Mutating a minibinder against an Enterococcus YozE SAM-like protein

The target is a YozE SAM-like domain-containing protein from Enterococcus, possibly just one domain of it: MQFKEFQEWLETNSTSKEVFLSKWSESQAEKNKKRQPKKRWDEKKVLRSGTEEWKRAVTGAYEKIKAQKGVPKFNGYQIWTDFIDEIGFVEMFDDSINELEFE

Its site is a mostly helical surface where hydrophobic side chains adjoin an acidic C-terminal stretch. The starting binder has 79 residues in three helices: SISRAVNLAILASMFLIAYYPYLRRKGASPGEIEEVREEMEEELEEYRRLLEEAREEGNEAAARSAERRARRLERALSS

Binder helix 1 lies across target Phe83, Ile87, Phe89, Met92, Phe93 and Leu100, while helix 3 faces target Asp95, Ser96 and Glu99. All structures and binding outcomes here are computational estimates, and none has been measured.

Trial 1 is p.Ala18Leu, at a helix 1 alanine that rests against target Met92. The calculation strongly disfavors it. Leucine still meets Met92, but binder Ile10 loses target Glu99 and Leu100, and binder Ser1 loses its hydrogen bond to target Glu103. The extra bulk may change how the helix sits.

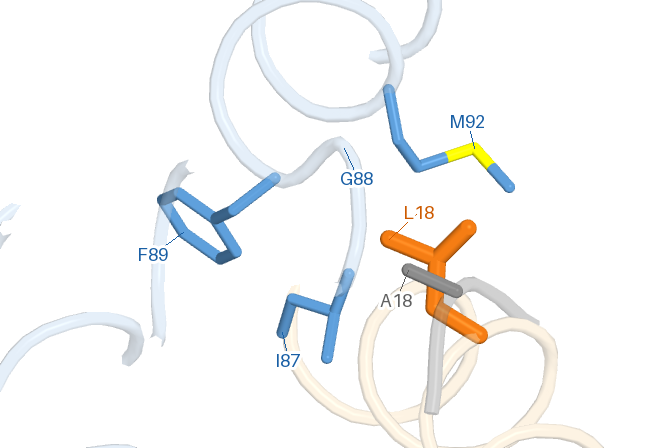
The p.Ala18Leu site with target Ile87, Phe89 and Met92, showing the old side chain in gray, the new in orange and target residues in blue. Only one of the repeated predictions is pictured each time, with dashes for its possible hydrogen bonds; the discussion ignores those that don't recur across predictions.

Trial 2 combines p.Met14Leu + p.Ser65Lys + p.Arg72Tyr. Binder Met14 sits among target Ala61, Phe89, Phe93 and Ser96. On helix 3, Ser65 hydrogen-bonds to the target Glu99 backbone, and Arg72 touches target Met92 and forms salt bridges with Asp95 and Glu99. The variant ranks far lower than the start. No reliable binding arrangement emerges, so the damage cannot be traced to any one mutation.

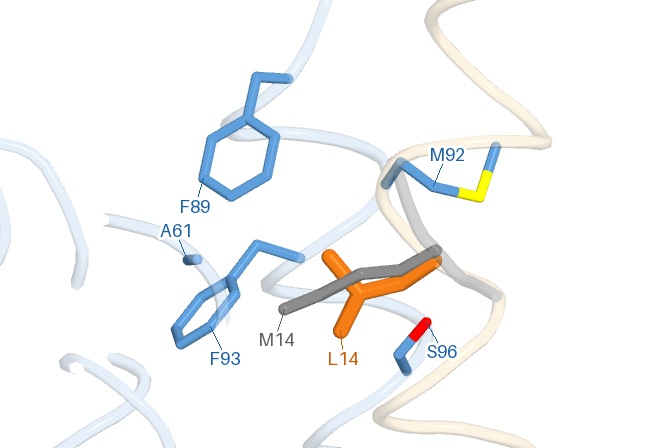
The p.Met14Leu site with target Ala61, Phe89, Phe93 and Ser96.

Trial 3 makes p.Met14Arg + p.Arg24Leu + p.Glu56Arg, replacing the same methionine and two residues, on helices 1 and 2, that have no persistent target contact. It is heavily disfavored. Arg14 leaves the hydrophobic patch for salt bridges with target Asp95 and Glu99, and the binder shifts. A charge probably fits that patch poorly, although the other mutations may contribute.

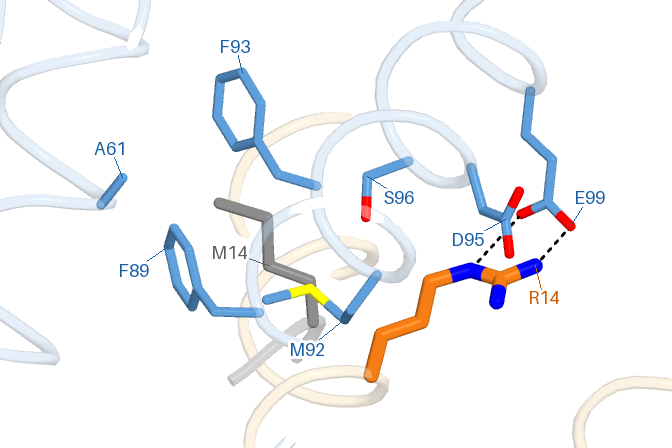
The p.Met14Arg site with target Phe89, Phe93, Asp95 and Glu99.

Trial 4 is p.Ser3Arg + p.Met14Tyr + p.Arg69Lys. Besides the methionine, it replaces Ser3, which touches target Glu103, and Arg69, which bonds to target Ser96 and Glu99. The result ranks far lower. Arg3 stays against Glu103, but Lys69 only grazes Glu99, and Tyr14 gives up the target phenylalanines to hydrogen-bond with Glu99. Lost hydrophobic packing and a looser helix 3 could both matter.

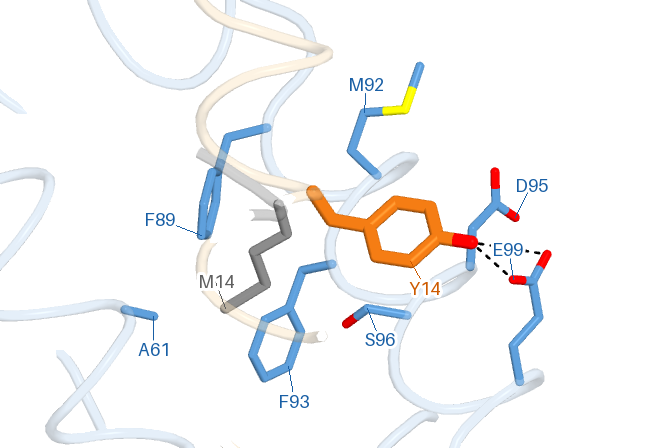
The p.Met14Tyr site with target Phe89, Met92, Phe93 and Glu99.

Trial 5, p.Tyr19Arg, changes a helix 1 tyrosine that lies against target Gln68 and Phe83 and hydrogen-bonds to the glutamine. It is strongly disfavored, and the binder cannot be placed with confidence. Arginine presumably cannot reproduce the combination of a flat ring and a well-positioned hydroxyl.

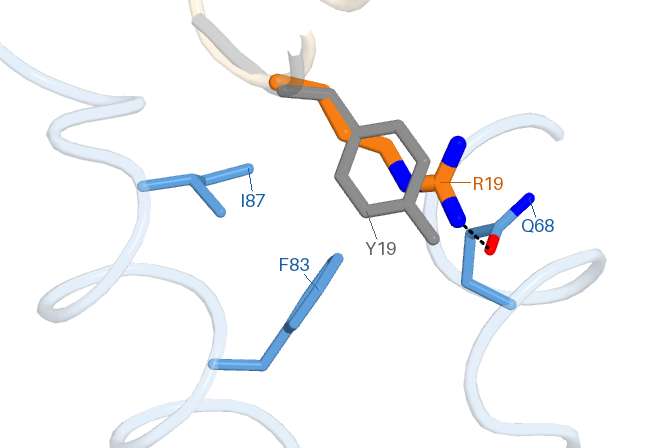
The p.Tyr19Arg site with target Gln68, Phe83 and Ile87.

Trial 6 is p.Asn7Gln. This asparagine, early in helix 1, touches target Leu100 and hydrogen-bonds to the Glu101 backbone. The variant ranks lower. Glutamine keeps no lasting contact and the binder moves, suggesting that one extra methylene puts the amide out of register with the target backbone.

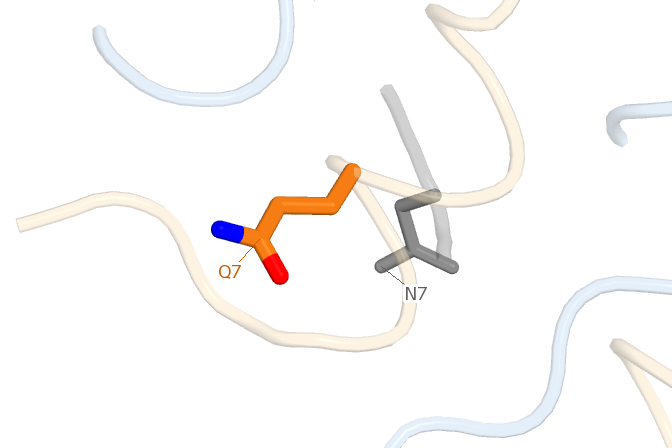
The p.Asn7Gln site, with the old binder overlaid on the new pose and no target residue near enough to draw.

Trial 7 is p.Leu16Asp, at a helix 1 leucine with no persistent target contact. The calculation strongly favors it, and it replaces the start as the current lead. Aspartate makes no steady contact either. Nearby, binder Phe15 gains target Ile65, and Met14 trades target Ala61 for Met92. These small changes do not explain so large a gain, though a subtle reseating of the helix is possible.

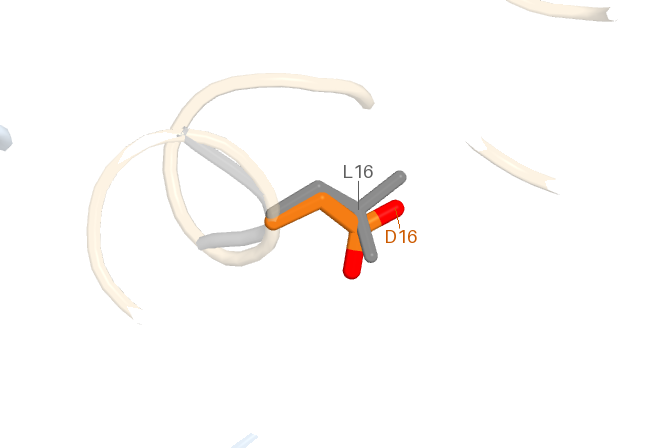
The p.Leu16Asp site, with no target residue near enough to draw.

Trial 8 applies p.Arg69Leu to the current lead, where the arginine hydrogen-bonds to target Ser96 and pairs with Glu99. This ranks lower. Leucine does not engage the target, and neighboring binder Arg72 loses its salt bridge to target Asp95. This acidic stretch seems to need a polar partner.

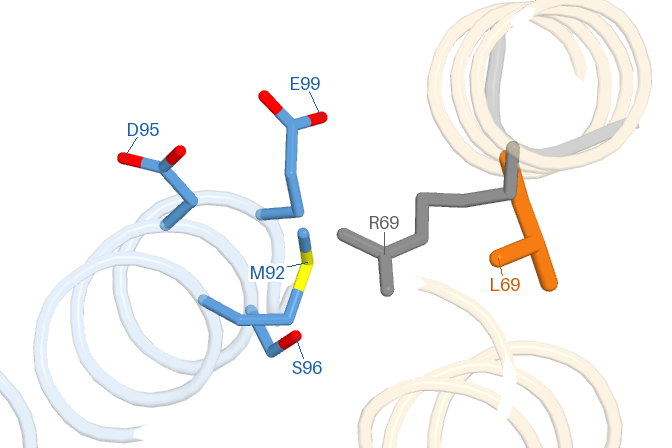
The p.Arg69Leu site with target Asp95, Ser96 and Glu99.

Trial 9, p.Met14Ser, replaces a side chain now lying against target Met92, Phe93 and Ser96. The calculation disfavors the change. Serine only brushes those residues and is probably too short and polar to fill the space. A new salt bridge from binder Arg4 to target Glu53 does not make up the difference.

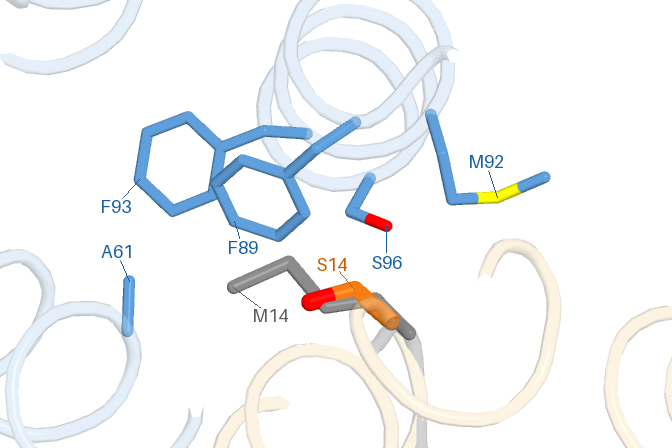
The p.Met14Ser site with target Phe89, Met92, Phe93 and Ser96.

Trial 10 joins p.Asn7Asp + p.Tyr19Ile + p.Arg72Ala. On the target, the old residues bond respectively to the Glu101 backbone, to Gln68, and to Asp95 and Glu99. The combination ranks far below the current lead and yields no dependable pose. Altering three polar anchors at once may be too much, but their separate costs are unknown.

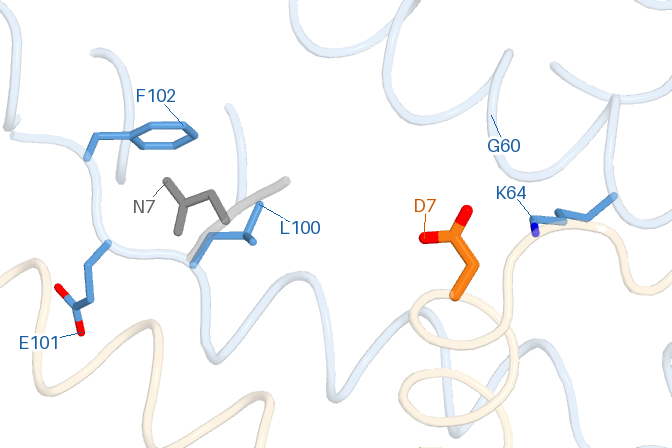
The p.Asn7Asp site, with the variant overlaid on the earlier pose, beside target Lys64, Leu100, Glu101 and Phe102.

Trial 11 is p.Ala18Phe + p.Tyr19Val + p.Tyr22Phe, all on helix 1. Ala18 meets target Met92, Tyr19 meets target Gln68 and Phe83, and Tyr22 touches target Ile87 while hydrogen-bonding to Glu86. It is heavily disfavored, with the binder's placement again uncertain. Crowding at position 18 and the removal of two hydroxyls are plausible causes.

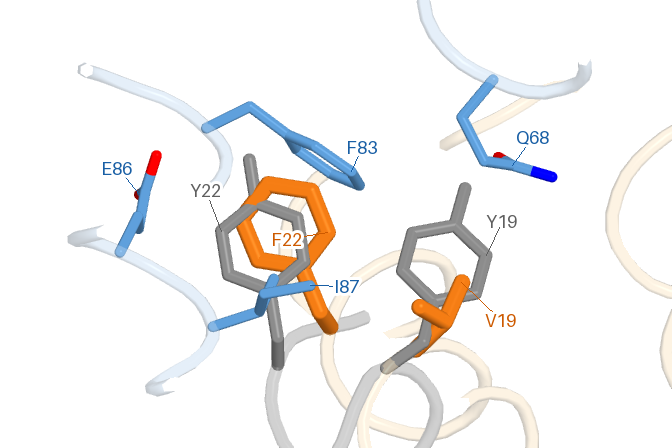
The p.Tyr19Val + p.Tyr22Phe sites with target Gln68, Phe83, Glu86 and Ile87.

Trial 12 makes p.Glu43Ala + p.Ala61Arg + p.Arg69Asn. In the current lead, binder Glu43 on helix 2 and binder Ala61 on helix 3 have no lasting target contact, while Arg69 bonds to target Ser96 and Glu99. The variant ranks higher and becomes the current lead, retaining p.Leu16Asp. Binder Arg61 and Arg68 both form salt bridges with target Glu101, and Asn69 hydrogen-bonds to target Glu99. Binder Arg72 loses its bridge to target Asp95 but takes over the bond to Ser96. Better pairing with the acidic tail likely helps, though no mutation can be credited alone.

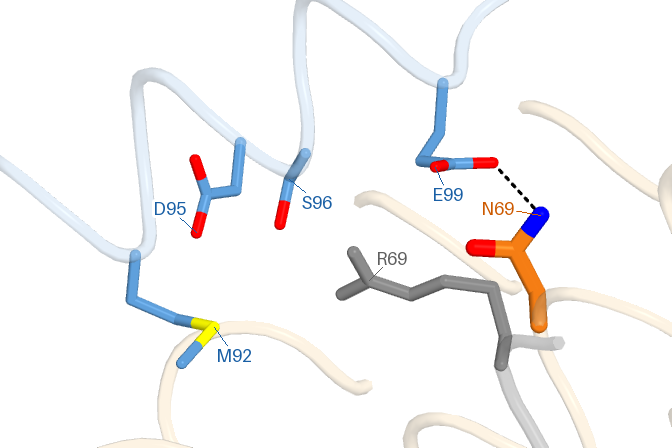
The p.Arg69Asn site with target Asp95, Ser96 and Glu99.

Trial 13 repeats p.Ala18Leu on this new background, where the alanine still touches target Met92. It ranks far lower. Leucine now also reaches target Ile87 and Phe89, but binder Phe15 loses Ile87, and binder Met14 and Ile10 lose target Ser96 and Glu99 respectively. The larger side chain appears to gain its contacts at its neighbors' expense.

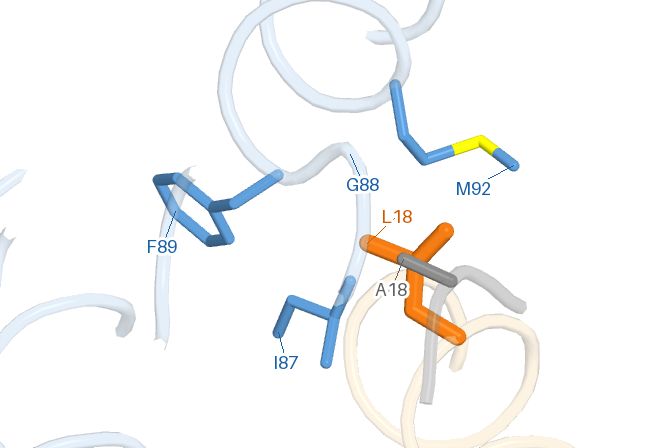
The p.Ala18Leu site with target Ile87, Gly88, Phe89 and Met92.

Trial 14 is p.Asn59Leu, at a binder loop residue that hydrogen-bonds to target Glu103. The ranking is essentially unchanged, and the current lead stays. Leucine loses the contact, while binder Ser3 gains a bond to the target Glu101 backbone. The loop's bond may be dispensable or simply compensated.

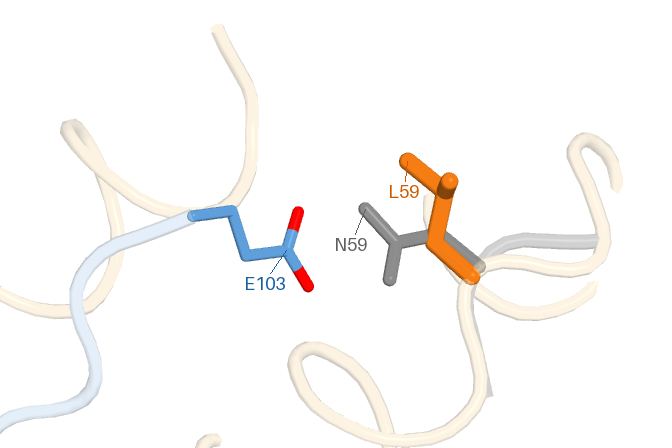
The p.Asn59Leu site with target Glu103.

Trial 15 combines p.Ser3Thr + p.Met14Arg + p.Asn59Leu. Ser3 and Asn59 both hydrogen-bond to target Glu103, and Met14 now contacts target Ala61, Phe93 and Ser96. The calculation strongly disfavors the set. Thr3 preserves its bond, Leu59 hardly reaches Glu103, and Arg14 retains only Ser96. Since p.Asn59Leu alone is about neutral, the arginine is the likeliest cause.

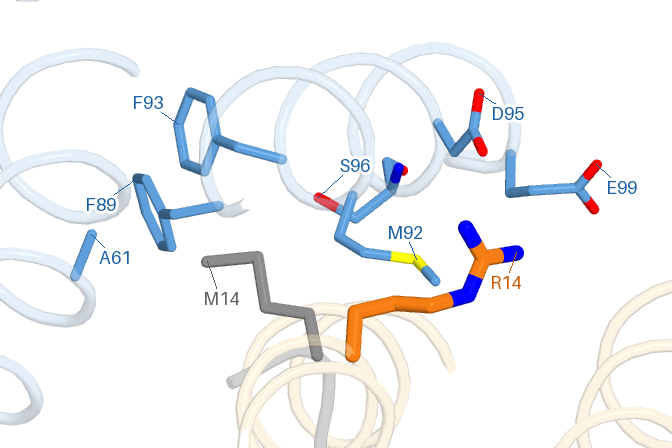
The p.Met14Arg site with target Ala61, Phe93 and Ser96.

Trial 16 is p.Met14Arg alone, starting from the same contacts with target Ala61, Phe93 and Ser96. It ranks far below the current lead. Arginine lies along target Met92, Asp95 and Ser96, and binder Phe15 loses target Ile65. This mutation is thus enough for a large loss, probably because it vacates the hydrophobic patch.

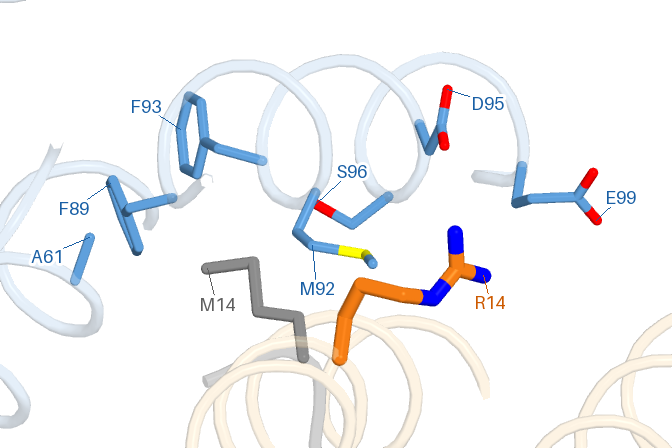
The p.Met14Arg site with target Met92, Phe93, Asp95 and Ser96.

Trial 17 is p.Ile10Trp + p.Leu11Met + p.Arg72Tyr. On helix 1, Ile10 touches target Ser96, Glu99 and Leu100, and Leu11 touches target Ala57 and Leu100. Arg72 meets target Ser96 and Glu99. The variant is strongly disfavored. Trp10 and Tyr72 hydrogen-bond to Ser96 and Glu99 respectively, and binder Asp16 and Glu39 pair with target Lys64. However, neither Trp10 nor Met11 holds Leu100, and the new polar bonds may not repay that lost packing.

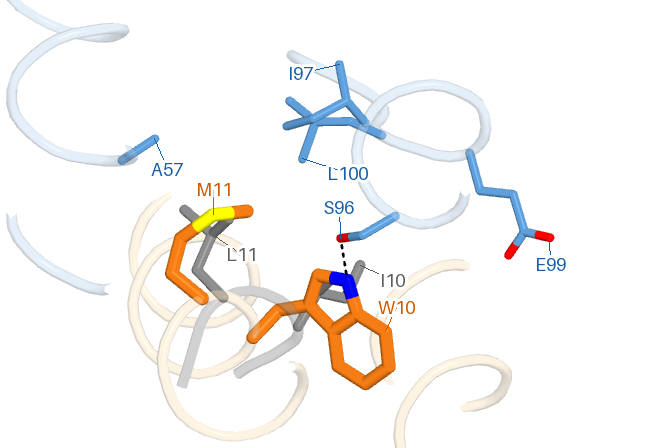
The p.Ile10Trp + p.Leu11Met sites with target Ala57, Ser96, Glu99 and Leu100.

Trial 18 makes p.Met14Arg + p.Ala18Leu + p.Asn69His, at residues whose target partners include Phe93, Met92 and Glu99 respectively. It ranks far lower. Arg14 turns to target Asp95 and Glu99, Leu18 stays on Met92, and His69 only skims Glu99, while binder Ile10 and Leu11 lose packing. The first two mutations are each costly alone, so the histidine's effect is unclear.

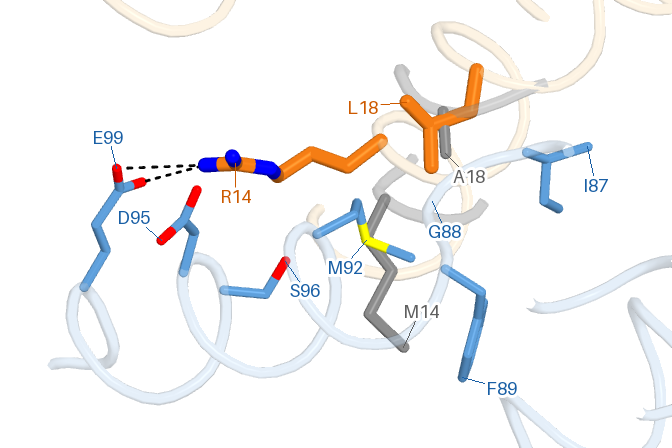
The p.Met14Arg + p.Ala18Leu sites with target Phe89, Met92, Asp95 and Glu99.

The best design is that of trial 12, carrying p.Leu16Asp + p.Glu43Ala + p.Ala61Arg + p.Arg69Asn. It ranks far higher than the start and has a confidently predicted interface: SISRAVNLAILASMFDIAYYPYLRRKGASPGEIEEVREEMEEALEEYRRLLEEAREEGNERAARSAERNARRLERALSS

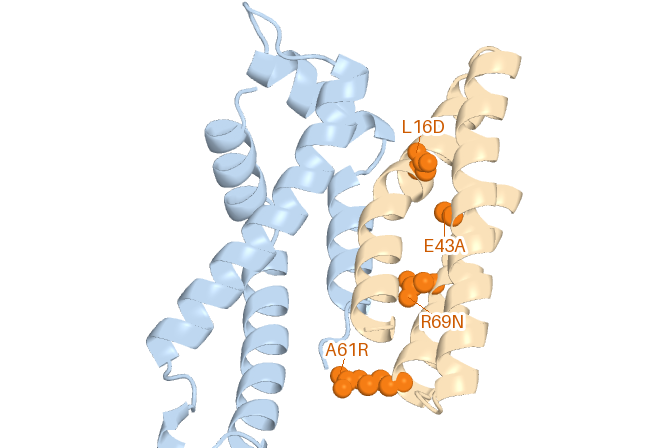
The final complex, with the target pale blue, the binder pale orange and side chains that differ from the start as orange spheres.

Against this target, the predictions favor a closely fitted hydrophobic face on binder helix 1. Ile10 and Leu11 cover target Leu100, Met14 reaches target Phe93, and Phe15, never varied here, lies among target Ile65, Phe83, Ile87 and Phe89. Position 14 does best with flexible, nonpolar methionine, and position 18 with small alanine beside target Met92. Hydrogen bonds flank this face, from binder Asn7 to the target backbone and from binder Tyr19 and Tyr22 to target Gln68 and Glu86. Aspartate is strongly preferred to leucine at binder position 16, for reasons the contacts leave open.

On helix 3, the predictions favor polar and positive side chains facing target Ser96, Glu99 and Glu101: arginines at 61, 68 and 72, with a hydrogen-bonding residue at 69. They argue against arginine or serine at 14, added bulk at 18, arginine at 19, a longer amide at 7 and leucine at 69. Extra salt bridges accompany better predicted binding only where the hydrophobic face stays seated.